Mutational analysis of a nanobody designed against an HPt domain-containing protein

The target was an HPt domain-containing protein from Aquificaceae.

Target sequence: MFSKEFEMGVGLIKRFRDTLEEIARAGSPEEAKPLIEQIKHPVFGAMAQIKVGQGPLKEEILEALAVVVSQFRELTDFAALKEAIPQVINLVEQSEKLAKEGAEQKG

Starting nanobody, numbered sequentially: DVQLQASGGGSVQAGGSLRLSCVASQNVSTFLVMGWYRQVPGSQRERVALIIGSLIFYAGSVEGRFTISRDNAKNSIYLQMNNLKPEDSAVYYCRALKGSLYWGQGTQVTVSS

All structures and binding effects described here were computed, not measured.

The first step introduced Leu50Ser and Ser54Tyr into the binder's CDR2, where Leu50 had rested against target Glu60 and Ser54 had hydrogen-bonded to target Glu83. Predicted binding suffered, and the starting design remained the parent sequence. Ser50 bonded to target Glu63, while Tyr54 lay against Glu83 and kept only the backbone bond. Losing the serine hydroxyl or the leucine's packing may have been responsible.

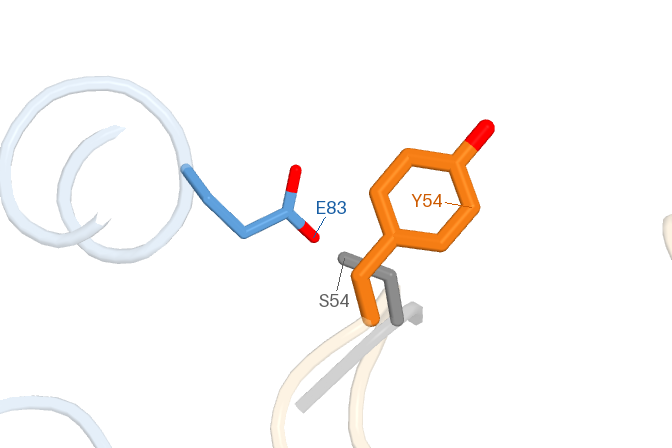
Ser54Tyr beside target Glu83, with the old side chain gray, the new one orange and the target residue blue. Throughout, dashed lines are the polar contacts of just the one model drawn; only those that persist from model to model count as bonds in the text.

Ser54Gly was next paired with Leu97Asp in CDR3, replacing the serine bonded to target Glu83 and a leucine touching target Leu57 and Gln94. The variant was predicted to associate far less readily than the parent sequence. No reliable pose emerged, although a carboxylate would plausibly be unwelcome beside a leucine on this acidic surface.

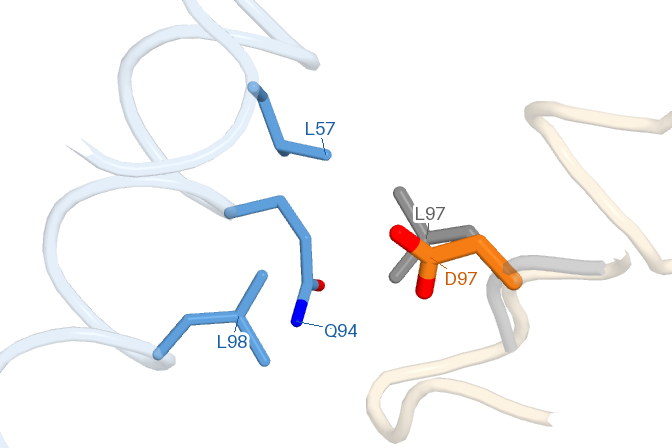
Leu97Asp overlaid on the parent pose, with target Leu57, Gln94 and Leu98.

Leu50Phe, Phe57His and Leu97Gly altered residues that contacted target Glu60, Glu63 and Val67, and Leu57 and Gln94, respectively. Against the parent sequence, computed binding was far weaker. The binder could not be placed with confidence, perhaps because too much nonpolar contact had been removed.

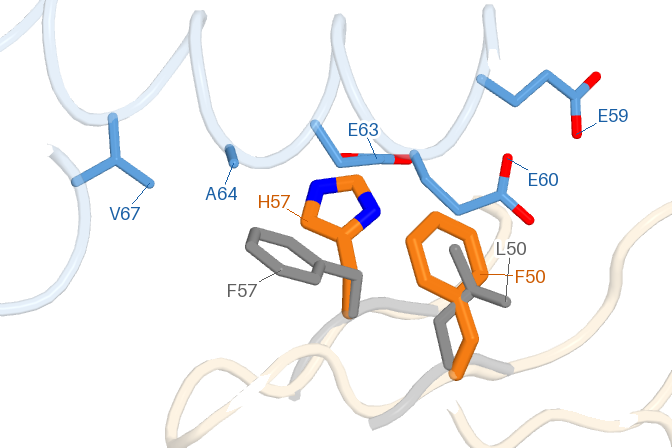
Phe57His and Leu50Phe overlaid on the parent pose, with target Glu60, Glu63 and Val67.

Leu32Arg changed a CDR1 residue lying against target Asn90 and Leu91, while Leu50Val and Phe57Val shortened side chains covering target Glu60, Glu63 and Val67. Predicted binding suffered greatly. The pose was uncertain, so contacts offered no explanation.

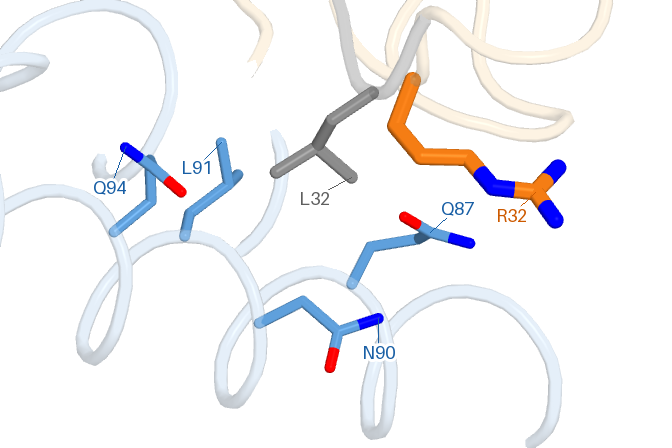
Leu32Arg overlaid on the parent pose, with target Asn90 and Leu91.

Phe57Gln and Leu97Gln put polar groups where the binder had met target Val67 and Leu57, and Gly99Arg replaced a CDR3 glycine whose backbone bonded to target Gln94. This variant was expected to associate much less readily. Its placement was unresolved; the loss of two hydrophobic side chains was one possible cause.

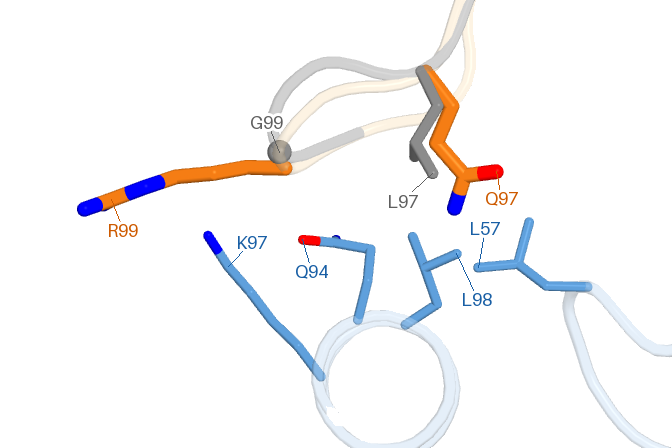
Leu97Gln and Gly99Arg overlaid on the parent pose, with target Leu57, Gln94 and Lys97.

Leu50Asn and Ile52Thr replaced two CDR2 neighbors of target Glu60, of which Ile52 also reached target Gln87 and Leu91. Modelled binding was weaker than the parent's. The binder adopted a different pose, with Asn50 hydrogen-bonded to target Glu63 and Thr52 against target Val67, suggesting that the original pair helped set its orientation.

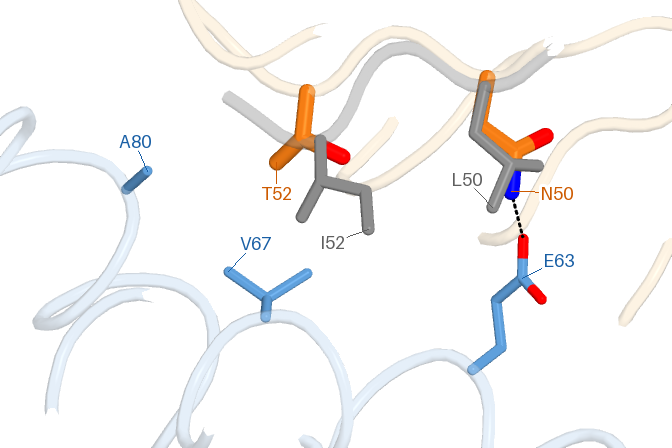
Ile52Thr and Leu50Asn near target Glu63 and Val67, with the parent overlaid on the new pose.

The next step combined Leu50Ile, beside target Glu60, with Leu97Phe, beside target Leu57 and Gln94, and Ser100Gly, at a CDR3 position that only grazed the target. Predicted binding declined. Phe97 additionally reached target Leu98, but binder Leu101 lost that contact, Ile50 made little contact, and framework Tyr37 lost its hydrogen bond to Glu60. The new shapes apparently disturbed their neighbors.

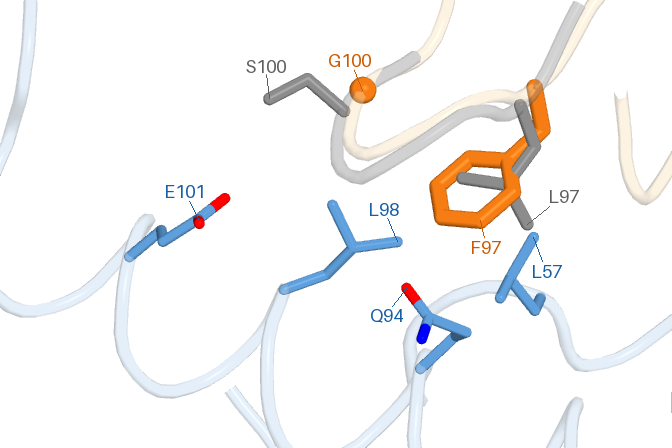
Leu97Phe and Ser100Gly with target Leu57, Gln94, Leu98 and Glu101.

Ser54Val, Leu55Ile and Phe57Tyr changed CDR2 residues that met target Glu83, Glu83 and Ala84, and Glu63 and Val67, respectively. The variant was predicted to associate far less readily and had no dependable pose. Adjacent beta-branched residues might have strained the loop, but no mutation was tested alone.

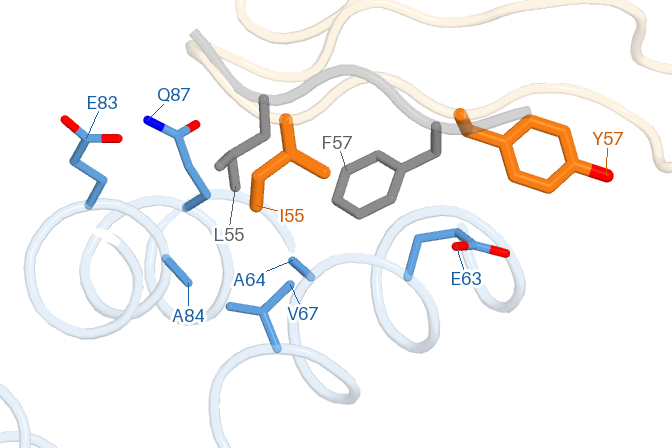
Leu55Ile and Phe57Tyr with target Glu63, Val67, Glu83 and Ala84.

Leu55Phe enlarged the residue against target Glu83 and Ala84, and Ser100Asp added a charge where serine had brushed target Gln94, Leu98 and Glu101. Computed binding was stronger, and the variant became the parent sequence. Phe55 kept the leucine's contacts and extended to target Val67 and Ala80. Fuller coverage of this nonpolar patch probably outweighed repulsion between Asp100 and Glu101, although the mutations were not separated.

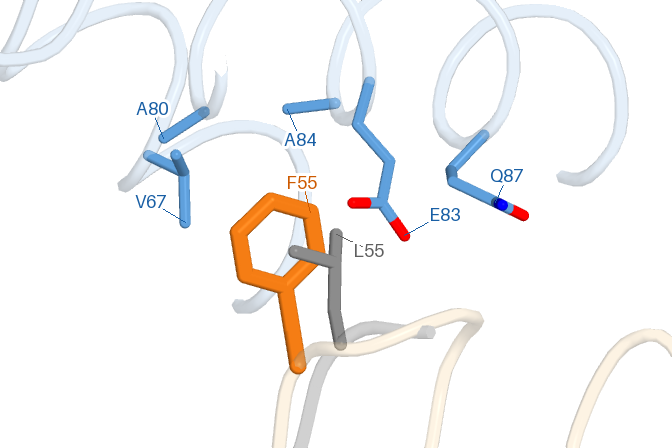
Leu55Phe with target Val67, Ala80, Glu83 and Ala84.

Leu32Tyr, Ile52Leu and Gly99Tyr then altered two residues touching target Leu91 and the glycine bonded to target Gln94. Predicted binding fell sharply relative to the new parent. No trustworthy pose was obtained, leaving crowding by the tyrosines as a conjecture.

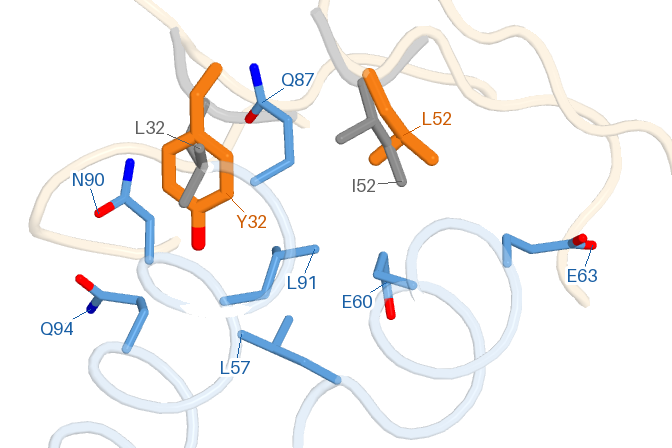
Leu32Tyr and Ile52Leu overlaid on the parent pose, with target Glu60, Gln87, Asn90 and Leu91.

Leu32Gly removed the side chain against target Asn90 and Leu91, Phe55Trp enlarged the ring over target Val67 and Ala80, and Asp100Leu removed the charge near target Glu101. The variant was expected to associate much less readily. Its pose was undetermined, but lost packing or an oversized ring could have outweighed any relief of repulsion.

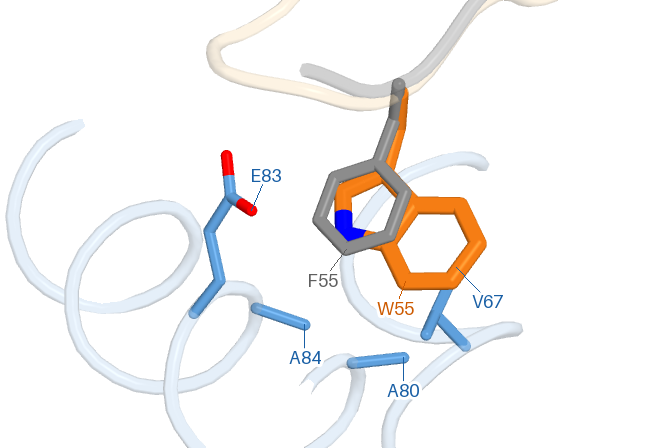
Phe55Trp overlaid on the parent pose, with target Val67, Ala80, Glu83 and Ala84.

Phe57Gly and Gly99Asn replaced the ring against target Glu63 and Val67 and the glycine bonded to target Gln94. Modelled binding was far weaker than the parent's. Both new residues made only marginal contact, and framework Arg47 lost its salt bridge to Glu63, although binder Ile52 now touched that glutamate. Losing packing and polar bonds together likely explained the drop.

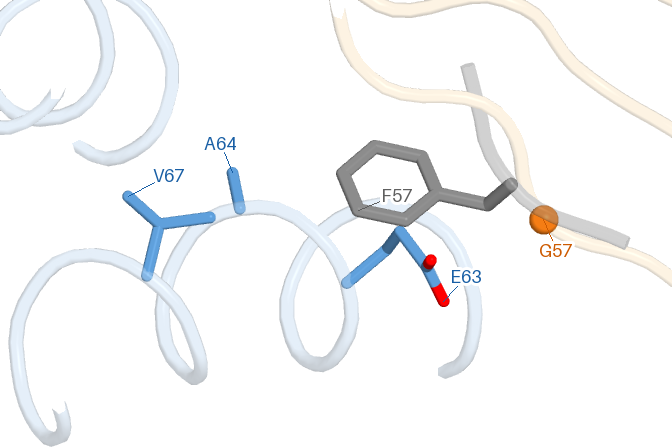
Phe57Gly with target Glu63, Ala64 and Val67.

Val33Ala trimmed a CDR1 residue against target Glu60, while Leu97Ile and Leu101Ile reshaped CDR3 residues that met target Leu57 and Gln94, and Leu98, respectively. Predicted binding improved, and all three mutations were carried forward. Ala33 scarcely reached Glu60, but both isoleucines contacted Leu57, and Ile101 retained Leu98. Binder Leu32 picked up Gln94, and Asp100 settled against Leu98, away from target Glu101. A better fit around the two target leucines may have contributed.

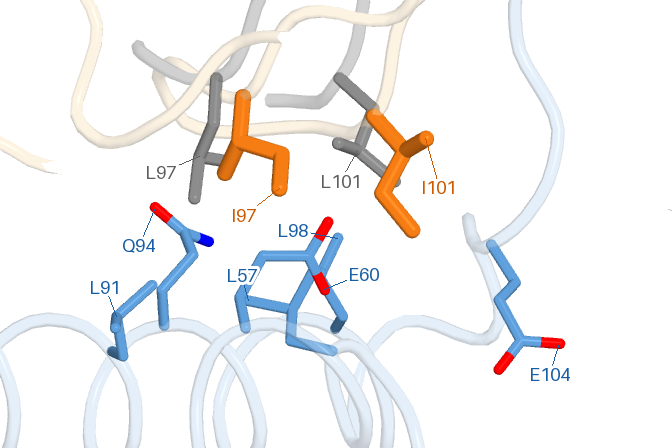
Leu97Ile and Leu101Ile with target Leu57, Gln94 and Leu98.

Ile56Leu changed a CDR2 residue without persistent target contact, and Ile97Val shortened one touching target Leu57. The variant was predicted to associate more readily and became the parent sequence. Val97 kept its contact, Leu56 gained none, and binder Arg47 came against target Glu59. These small differences did not clearly explain the gain.

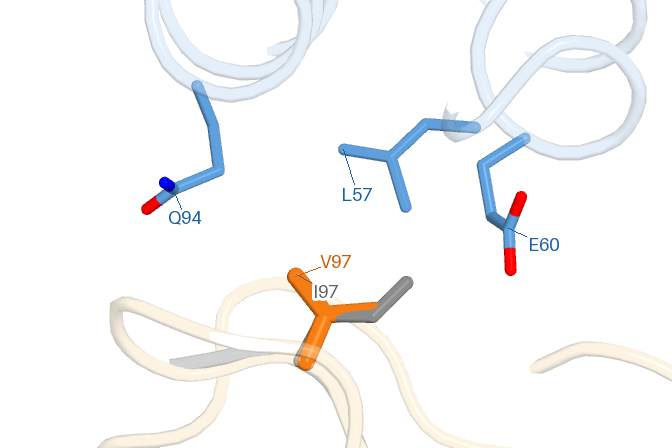
Ile97Val with target Leu57, Glu60 and Gln94.

Met34Ile, Leu50Arg and Gly53Ser followed. Met34 in CDR1 had made no lasting target contact, Leu50 had lain against target Glu60, and Gly53 in CDR2 had skimmed target Glu83 and Gln87. Computed binding was stronger, and all three were retained. Arg50 formed salt bridges with target Glu59, Glu60 and Glu63, while Ser53 hydrogen-bonded to Glu83 and touched Gln87. Binder Tyr37 switched its bond from Glu60 to Glu59, which Arg47 released, and Ile34 stayed outside the interface. Charge pairing with the acidic cluster and the added hydrogen bond were both plausible contributors.

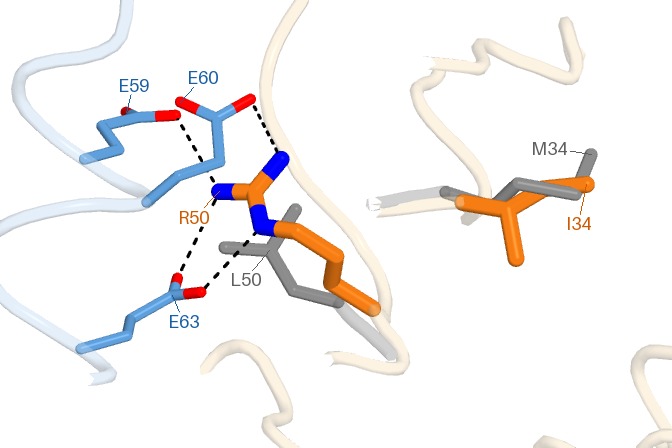
Leu50Arg and Met34Ile with target Glu59, Glu60 and Glu63.

Ala33Ser, Arg50Lys and Ser53His altered the alanine near target Glu60, the arginine bridging the acidic cluster and a serine bonded to target Glu83. Predicted binding suffered greatly. Lys50 preserved the salt bridges and Ser33 bonded to Glu60, but the bonds to Glu83 from position 53 and the Ser54 backbone disappeared. The bulkier histidine may have displaced this part of CDR2.

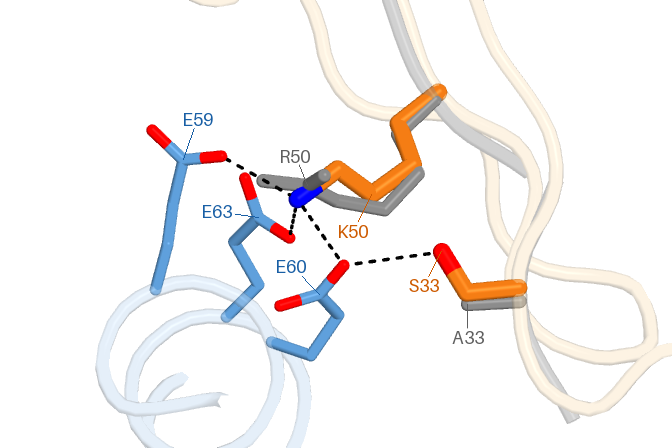
Arg50Lys and Ala33Ser with target Glu59, Glu60 and Glu63.

Arg50Lys, at the acidic cluster, was also combined with Ser54Ala, at the other serine bonded to target Glu83. This variant was expected to associate less readily than the parent. Lysine again maintained the salt bridges, whereas Ala54 hardly contacted Glu83. The missing hydrogen bonds were the likelier cause, though a cost from lysine could not be excluded.

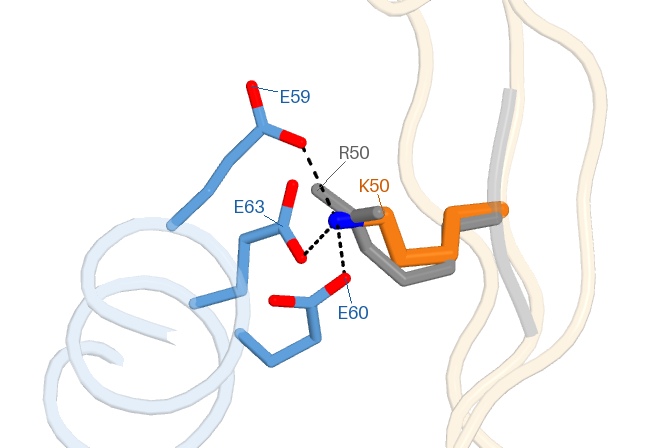
Arg50Lys with target Glu59, Glu60 and Glu63.

Ser53Gly, Ser54Leu and Phe57Leu replaced both serines bonded to target Glu83 and the ring against target Glu63 and Val67. Against the parent sequence, modelled binding was far weaker. No convincing pose was found, possibly because both hydroxyls and the aromatic contact were lost at once.

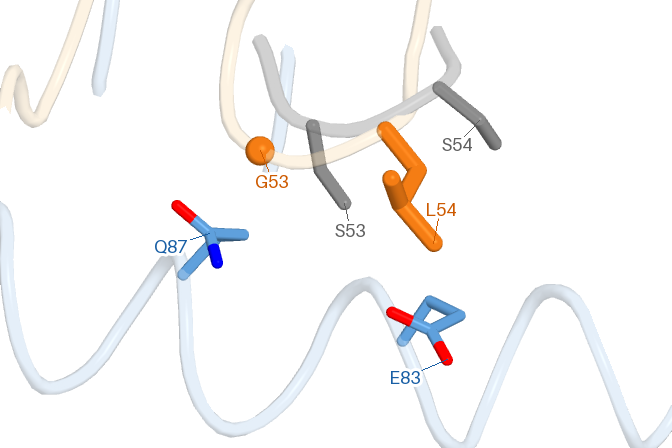
Ser53Gly and Ser54Leu overlaid on the parent pose, with target Glu83 and Gln87.

The best design carried Val33Ala, Met34Ile, Leu50Arg, Gly53Ser, Leu55Phe, Ile56Leu, Leu97Val, Ser100Asp and Leu101Ile. It was predicted to bind far better than the starting nanobody, with a confidently modelled interface.

Final sequence: DVQLQASGGGSVQAGGSLRLSCVASQNVSTFLAIGWYRQVPGSQRERVARIISSFLFYAGSVEGRFTISRDNAKNSIYLQMNNLKPEDSAVYYCRAVKGDIYWGQGTQVTVSS

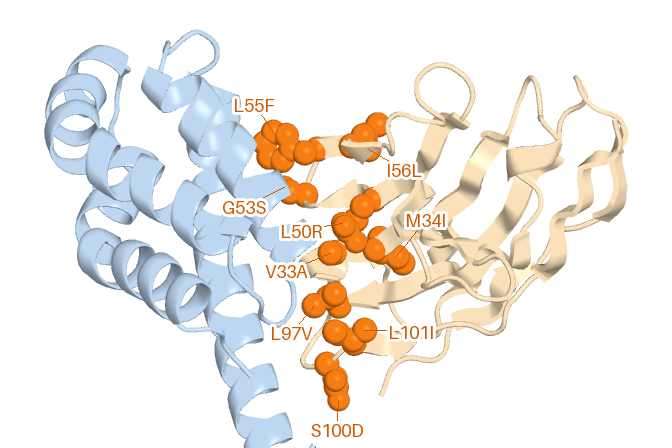
The final complex, with the target pale blue, the binder pale orange and side chains that differ from the start as orange spheres.

Overall, the predictions favored positive charge against target Glu59, Glu60 and Glu63, supplied by binder Arg47, Arg50 and Arg95 and supported by a hydrogen bond from Tyr37. Target Glu83 was best met by small hydrogen-bonding residues at binder positions 53 and 54. Phenylalanines at 55 and 57 suited the patch around target Val67, while aliphatic residues at 32 and 52 covered target Leu91, and those at 97 and 101 covered target Leu57 and Leu98. Binder Gly99 contributed a backbone bond to target Gln94. Asp100 again lay near target Glu101 in the final model and may merely have been tolerated.

The predictions disfavored variants that replaced binder Leu32, Ile52, Ser54, Phe57 or Gly99, put a polar residue, glycine or phenylalanine at 97, or introduced histidine at 53 or tryptophan at 55. Because every step combined mutations, these preferences for individual positions remained inferences.